# Fitting a nanobody to an LRRNT domain-containing protein

How can a binder grip a surface made largely of nonpolar side chains without leaving the backbone between them stripped of water and unpaired? That problem arose in the helices and loops near the C-terminal end of this target, an LRRNT domain-containing protein from jawed vertebrates.

Target sequence: HTETFEDLSVSETSETSVSTSGDIEVPEVTLLPDADEGMPTCLLCTCLGGSVYCDDLKLDSVPPLPKDTTHFYARYNRITKINKSDFAFMNKLKRIDLTGNEIRTIDDKAFLGLPELEELVIRENHISQLPALPETMTLIDASNNNIGSKGIHKEAFKDMTSLLYLYLTDNYIDYIPVPLPDSLRSLHLQRNNIQMMHEDTFCNLKDFNYIRNALEDIRLDSNPINLSKTPQAYICLPRIPIGELI

Starting nanobody: QVQLVESGGGLVQPGGSLRLSCVASGFTFSPYILYLMGWFRQAPGKEREGLSRIFSGGDGTTSYSDSVKGRFTISRDNAKNTVYLQMNSLKPEDTAVYYCARRDLNLLTRRTTDYWGQGTQVTVSS

Folding the sequences together gives this model.
């Protein structure tokens, strides 16, 4: 019996591993892959409904997930890289939380194929580049990483018309990423290296009636910026950002 | 009592000019309140449209909507607490009620407050 992490199992058919040798049936080379379609992961992690909890298990990689996973938590592990295959075909995955790992690299497009992904929490890692993310995002938390402004793709958030929460606290960002979607409710940029804002950072230069009514929570404290010197940048906000005034 | 009062509206032929004035009174100076002044208009059956803005503190940066850029000019006279809108090359489409507005940015409370005038009618017709 042979098993892979894709959807091969029990009908088989298949087996395994077949072929080859083991006969009573056949064990196969699931020795390394303990997971057939991700169910053996639930012997190590706690699976409850569509949620998979793998917190604090000293994992060094993302384990195989059941195909119906909706919420995945692997906080406080030792994961160093996100591979393109780690979330492949997770068509119901809505939330990923990888807080407190050792992630430095994320394969290009690792998250773009996730049609229902809404929330990504990758705070407290070592990434220098925000990954490309689908338009379905509602919450992004990449706080406490090594992201500079070159690590945020131009127009990274432009098409995220459902994005509500963007947390980039404790990075090395030196200008506020633009454009920000109209849906945004909260923007956290504390403890970065932002020195100035431009008149189109939050406002629409072609529409003087434009007000970002939802965006009431903007944190710019502990940046080298003086809010009293850039009022033209926030005249379209319902509240003035939190930050240095003098 | 804070107040914005517009004047200078009226009837004018196409291609003509008008100068609107907005006198601000009752506002108390504070180093913690930054503000801007602006002109808006509303034609019957349409939404209110922003036309131009001037930052009334500091160096007076101005901006204009595409519909009036090159034809309208905003300016201020701080000694008279007055903001002007010079309207040139007027078209029938410019017919509307014109409003003066002020937006205060209170750096201490982190609130913004809008004040509106009562409006002055501008009619452009042959």
């Amino acid at each position: 019996h042979t098993e892979t992490f894709e959807d091969l199992s029990v009908s088989e058919t298949s087996e395994t591993s077949v072929s080859t040798s083991g006969d009573i049936e056949v064990p196969e080379v699931t020795l390394l892959p303990d997971a057939d379609e991700g169910m053996p992961t639930c012997l190590l992690c706690t699976c409850l409904g569509g949620s998979v909890y793998c917190d604090d298990l000293k994992l060094d990689s993302v384990p195989p997930l059941p195909k119906d996973t909706t919420h995945f938590y692997a906080r406080y592990n030792r994961i160093t890289k996100i591979n393109k295959s780690d979330f492949a075909f997770m068509n119901k995955l809505k939330r990923i939380d990888l807080t407190g790992n050792e992630i430095r690299t994320i394969d290009d497009k690792a998250f773009l194929g996730l049609p229902e992904l809404e929330e990504l929490v990758i705070r407290e890692n070592h990434i220098s580049q925000l990954p490309a993310l689908p338009e379905t995002m509602t919450l992004i938390d990449a706080s406490n990483n090594n992201i500079g402004s070159k690590g945020i793709h131009k127009e990274a958030f432009k098409d995220m018309t459902s994005l509500l929460y963007l947390y980039l606290t404790d990075n090395y960002i030196d200008y506020i990423p633009v454009p920000l979607p109209d849906s945004l409710r909260s923007l956290h940029l504390q403890r970065n290296n932002i020195q100035m804002m431009h008149e189109d950072t939050f406002c629409n230069l072609k529409d003087f009636n434009y007000i970002r009514n939802a965006l009431e929570d903007i944190r710019l404290d502990s940046n080298p910026i003086n809010l009293s010197k850039t009022p033209q940048a926030y005249i379209c906000l319902p509240r003035i950002p939190i930050g240095e005034l003098i | 009592q804070v107040q914005l009062v517009e004047s200078g509206g009226g009837l004018v032929q196409p291609g003509g000019s008008l100068r609107l004035s907005c006198v601000a009174s009752g506002f108390t100076f504070s180093p913690y309140i930054l503000y801007l002044m602006g002109w808006f208009r509303q034609a019957p059956g349409k939404e209110r449209e922003g036309l131009s803005r001037i930052f009334s503190g500091g160096d007076g940066t101005t901006s204009y909507s595409d519909s009036v850029k090159g034809r309208f000019t905003i300016s201020r006279d701080n000694a008279k607490n007055t903001v002007y809108l010079q309207m040139n090359s007027l078209k029938p489409e410019d017919t509307a009620v014109y409003y003066c507005a002020r937006r205060d940015l209170n750096l201490l409370t982190r609130r913004t407050t809008d004040y509106w005038g009562q409006g002055t009618q501008v009619t452009v017709s042959s």

All structures and binding effects were computed, and none was tested experimentally. Numbering runs sequentially along each chain rather than following an antibody scheme. Each mutant was compared with its parent, the best design up to that point, and all substitutions were in the binder.

## The Ile235 patch and the Ile240 loop

The first mutant combined Leu36→Phe, Arg53→Ile and Arg110→Phe, in the binding loops CDR1, CDR2 and CDR3 respectively. Leu36 had rested on target Ile235, and Arg53 on target Phe208 and Ile235. Arg110 had shared a backbone hydrogen bond with target Ile240 and touched Ile242. Predicted binding was greatly reduced. No reliable bound structure emerged, and no single substitution could be blamed.

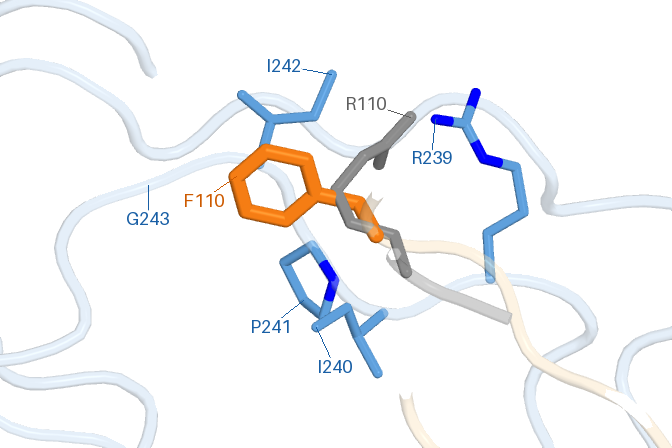
Arg110→Phe is shown near target Arg239, Ile240 and Ile242, with the old side chain gray, the new one orange and target residues blue. Throughout, dashed lines are the polar contacts of just the one model drawn; the text follows the consensus of the predictions, so the two can differ.

Leu34→Ile and Leu105→Lys altered two leucines facing target Pro231. Leu34, in CDR1, had also touched target Ser228, while Leu105, in CDR3, had reached target Ile235. The pair underperformed in silico, and its placement was uncertain. Burying a charged lysine against nonpolar groups was a plausible cost, though isoleucine's different branching could also have mattered.

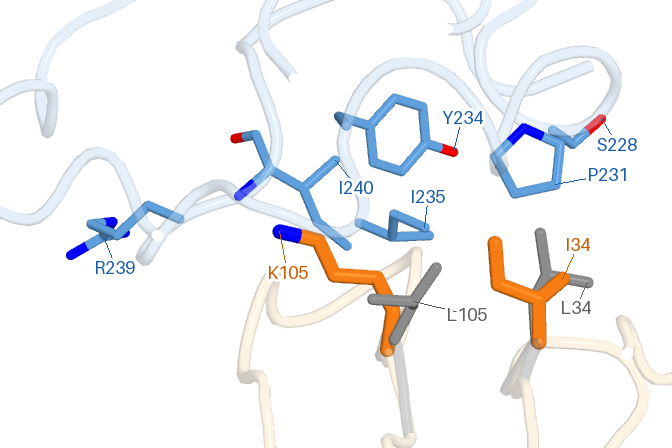
Leu105→Lys and Leu34→Ile are overlaid on the parent's pose beside target Ser228, Pro231 and Ile235.

Asn106→Asp, Arg110→Glu and Thr112→Val made CDR3 more acidic. Alongside Arg110's contacts, Asn106 had grazed target Ile240, and Thr112 had brushed target Leu237 and Pro238. The combination was computed to be strongly unfavorable. Without a dependable structure, the effects of added negative charge and of losing threonine's hydroxyl could not be separated.

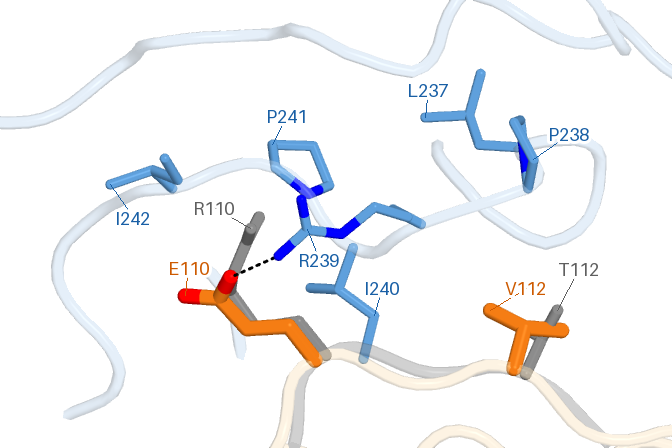
Arg110→Glu and Thr112→Val appear along the target loop from Leu237 to Ile242.

Arg53→Ile was next paired with Arg103→Leu. Arg53 had lain against target Phe208 and Ile235, and Arg103, in CDR3, had hydrogen-bonded to the backbone of that same Ile235. This mutant scored far below the parent in the predictions and had no clear binding orientation. Leucine's side chain cannot donate a hydrogen bond, which may explain part of the loss.

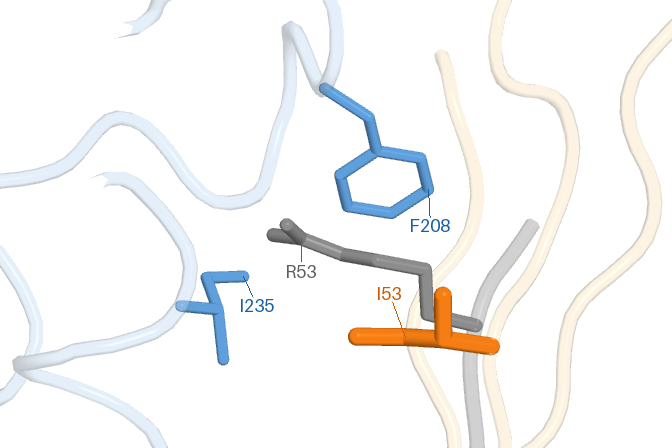
Arg53→Ile is drawn with target Phe208 and Ile235.

Arg53→Val changed only the residue spanning target Phe208 and Ile235. It was predicted to diminish binding, and the complex could not be modeled with confidence. Arginine has a long hydrocarbon stem, so valine, and perhaps isoleucine before it, may have lacked the reach for this nonpolar patch.

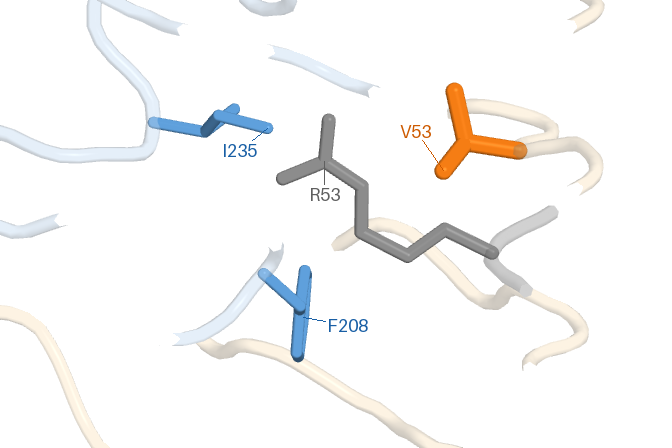
Arg53→Val is shown beside target Phe208 and Ile235.

Thr61→Gly, at a CDR2 position with no persistent target contact, accompanied Arg110→Glu, at the contact with target Ile240 and Ile242. Predicted binding fell sharply, leaving no trustworthy pose. Glutamate might have seemed a good partner for nearby target Arg239, but both mutants containing it fared badly. Neither isolated it, and here glycine could also have loosened CDR2.

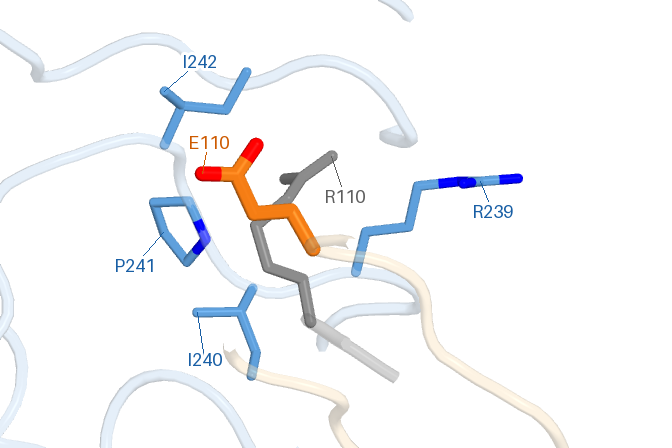
Arg110→Glu appears with target Arg239, Ile240, Pro241 and Ile242.

Arg110→Gln, made alone, put a neutral polar side chain where arginine had met target Ile240 and Ile242. It was computed to be unfavorable, so the starting design remained the parent. The new contacts were unresolved. Since glutamine can make the same backbone hydrogen bond, the result suggested a role for arginine's length or charged tip.

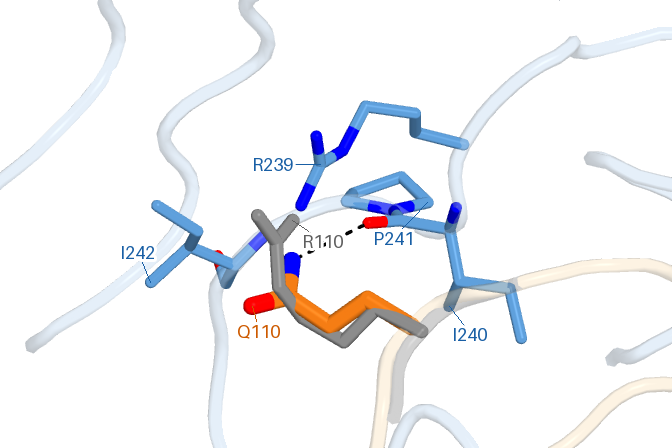
Arg110→Gln is shown against the target segment from Arg239 to Ile242.

## The Pro231 helix and its neighboring loop

Leu34→Tyr came with Gly58→Ser in CDR2 and Arg111→Ile in CDR3. Leu34 had contacted target Ser228 and Pro231, Gly58 had no lasting partner, and Arg111 had only skimmed target Ile240. Predicted binding improved, and all three substitutions were carried forward. Tyr34 retained the Pro231 contact, binder Phe55 gained one with target Gln232, and neither Ser58 nor Ile111 steadily engaged the target. Aromatic rings often sit well against proline, making tyrosine a plausible but unproven contributor.

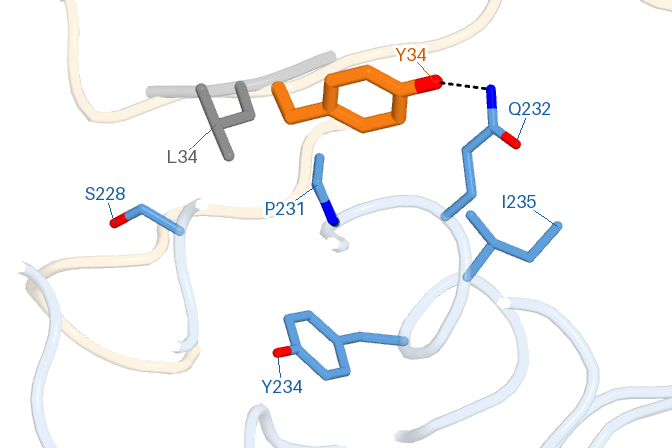
Leu34→Tyr is drawn near target Ser228, Pro231 and Gln232.

In this parent, Arg110 kept its backbone bond and leaned on target Ile240 and Ile242, close to the positive charge of target Arg239. Arg110→Val removed that charge pairing. The mutant underperformed badly in silico and could not be placed reliably. Any relief from repulsion was apparently outweighed, perhaps because short, branched valine could not reproduce arginine's fit along the loop.

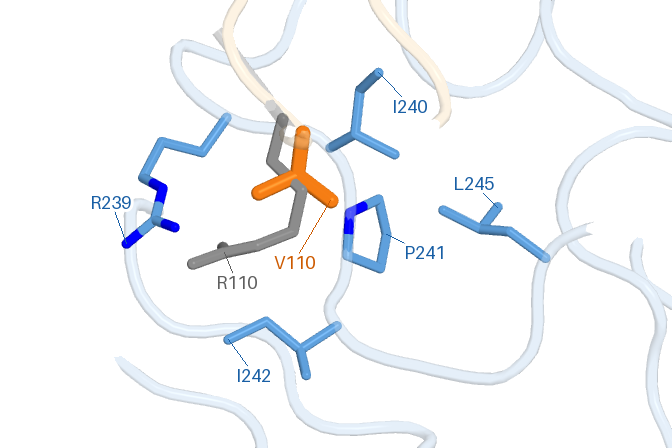
Arg110→Val appears beside target Arg239, Ile240 and Ile242.

Leu107→Tyr enlarged a CDR3 residue nestled among target Ser228, Tyr234, Ile240 and Leu245. It was predicted to boost binding and joined the parent. Tyrosine preserved those contacts and added a hydrogen bond to the backbone of target Leu227. Binder Thr112 gained packing and a backbone hydrogen bond with target Pro238, although Arg110 stopped packing against target Ile240. The ring probably suited the nonpolar surroundings while helping to reseat CDR3.

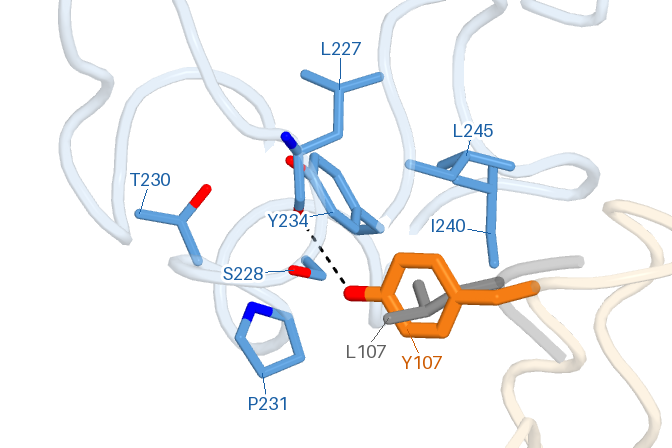
Leu107→Tyr is shown among target Leu227, Ser228, Tyr234, Ile240 and Leu245.

## CDR3 along the target's Tyr234 to Ile242

Arg103→Asn and Arg110→Tyr replaced two side chains that now hydrogen-bonded to the target backbone, the former at Ile235 and Leu237 and the latter at Ile240. Together they were computed to be highly unfavorable. Asn103 lost steady contact, while Tyr110 touched target Ile240 and Ile242 and kept the backbone pairing, but not the side-chain bond. Binder Phe55, Tyr107 and Thr112 also lost interactions. The arginines' ability to deliver hydrogen-bond donors over a distance was probably missed.

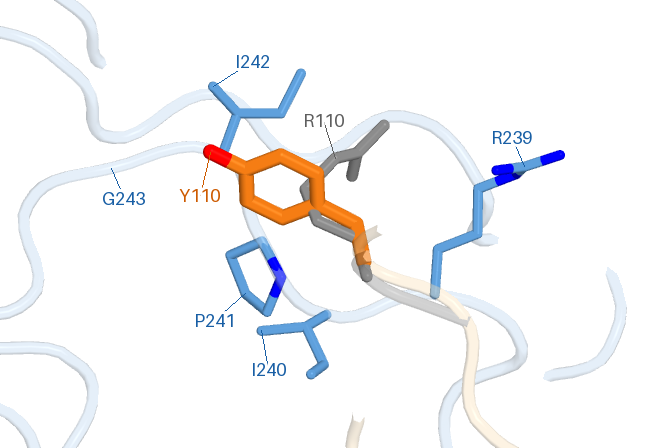
Arg110→Tyr is drawn with target Arg239, Ile240 and Ile242.

Leu105→Phe introduced a ring where leucine had fitted against target Pro231, Tyr234 and Ile235. Predicted binding was much reduced. Phe105 kept the latter two contacts but lost Pro231. Although binder Arg53 and Arg110 gained packing, Tyr107 lost its bond to target Leu227, and Thr112 its packing and backbone pairing with target Pro238. The larger, stiffer side chain seemed to have displaced neighboring parts of CDR3.

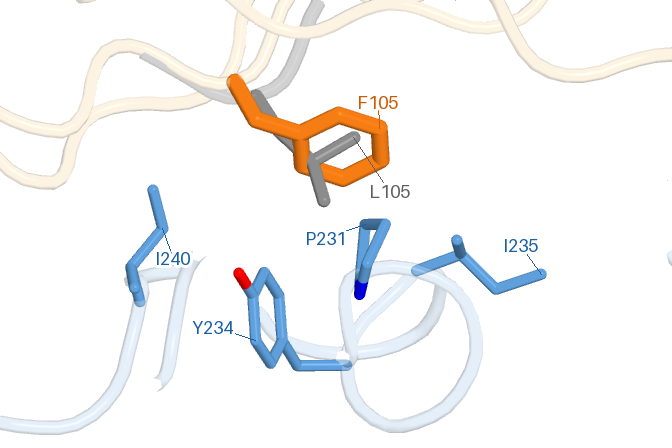
Leu105→Phe appears with target Pro231, Tyr234, Ile235 and Ile240.

Tyr34→Trp, Leu105→Met and Arg110→Met changed two residues resting on the target's Pro231 helix and one bonded to its Ile240. The modeled mutant scored far below the parent, with no well-defined pose. Methionine offers length without arginine's hydrogen-bond donors, but either substitution against the helix could also have been responsible.

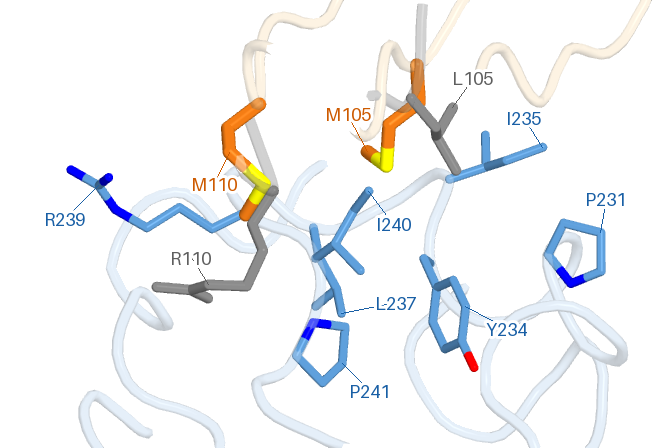
Arg110→Met and Leu105→Met are shown near target Pro231, Tyr234, Ile235 and Ile240.

## Around the target's Ile235 and Phe208

Leu36→Ala shortened a side chain touching target Ile235, while Asp114→Ala removed a CDR3 charge with no stable target contact. This mutant outperformed the parent in silico and replaced it. Ala36 still touched Ile235. In the binder's framework, Phe40 gained packing and Arg48 a further hydrogen bond with target Asn209. Binder Arg103 reached target Ile211, whereas Tyr107 lost its bond to target Leu227. Smaller side chains may have let the nanobody settle differently, but neither substitution was tested alone.

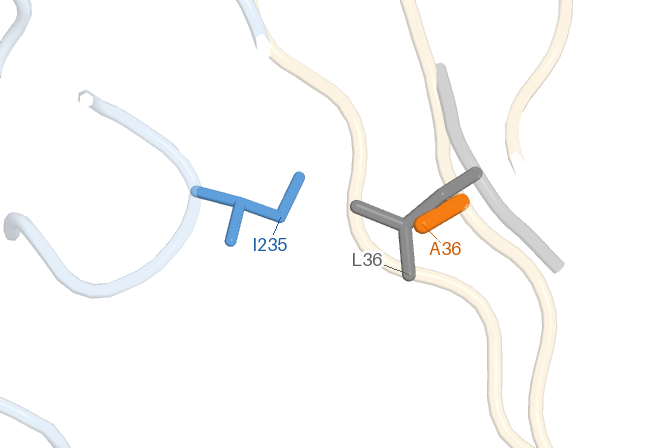
Leu36→Ala is drawn beside target Ile235.

Arg53→Trp, Leu105→Trp and Thr112→Tyr brought in aromatic rings. The old residues had respectively touched target Phe208, covered the Pro231 helix, and hydrogen-bonded to the backbone of target Leu237 and Pro238. The combination was predicted to diminish binding severely and gave no credible bound arrangement. Crowding was a likely cause, consistent with the earlier phenylalanine at position 105.

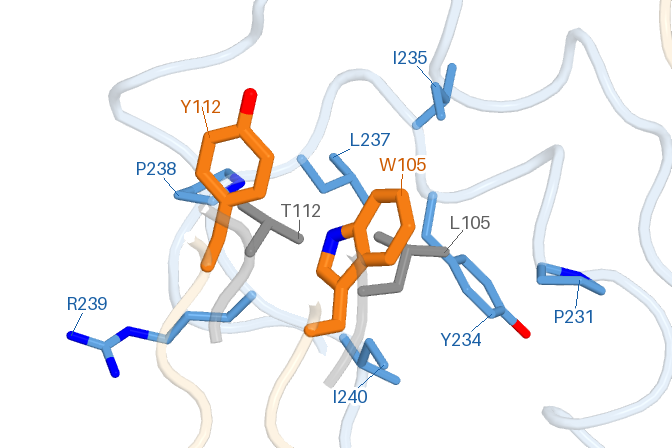
Leu105→Trp and Thr112→Tyr appear with target Pro231, Tyr234, Ile235, Leu237 and Pro238.

## The whole interface

The best design carried Leu34→Tyr, Leu36→Ala, Gly58→Ser, Leu107→Tyr, Arg111→Ile and Asp114→Ala. It far outperformed the starting nanobody in silico, with a confidently modeled interface.

Final nanobody: QVQLVESGGGLVQPGGSLRLSCVASGFTFSPYIYYAMGWFRQAPGKEREGLSRIFSGSDGTTSYSDSVKGRFTISRDNAKNTVYLQMNSLKPEDTAVYYCARRDLNYLTRITTAYWGQGTQVTVSS

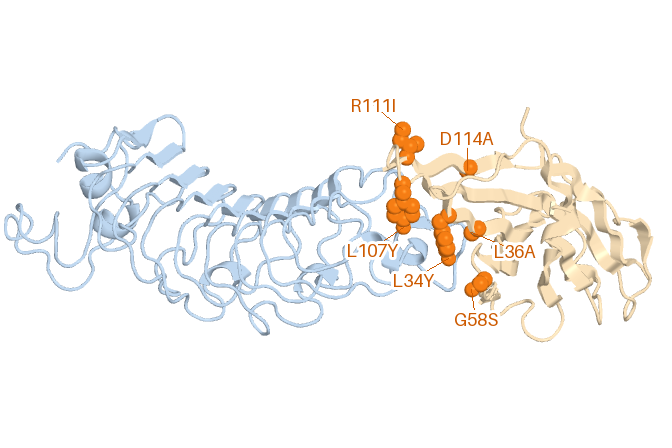
The final complex is shown with the target pale blue, the binder pale orange and the side chains that differ from the start as orange spheres.

The predictions favored a binder that combined well-sized nonpolar contacts with hydrogen bonds to the target backbone. Against the target's Pro231, Tyr234 and Ile235 surface, that meant leucine at binder position 105 and tyrosine at 107. Tyrosine at 34 and alanine at 36 were also favored, though only in combination with other substitutions. Binder Arg103, Arg110 and Thr112 supplied hydrogen bonds along the target backbone from Ile235 to Ile240, while the long Arg53 side chain and the framework covered the target's Phe208 and Asn209 loop.

The predictions argued against shortening Arg53, placing a bulky ring or probably a charge at 105, and replacing Arg110, despite its positively charged neighbor on the target. Removing the side-chain hydrogen bonds at 103 or 112 also looked unwise, although that evidence came only from combined substitutions.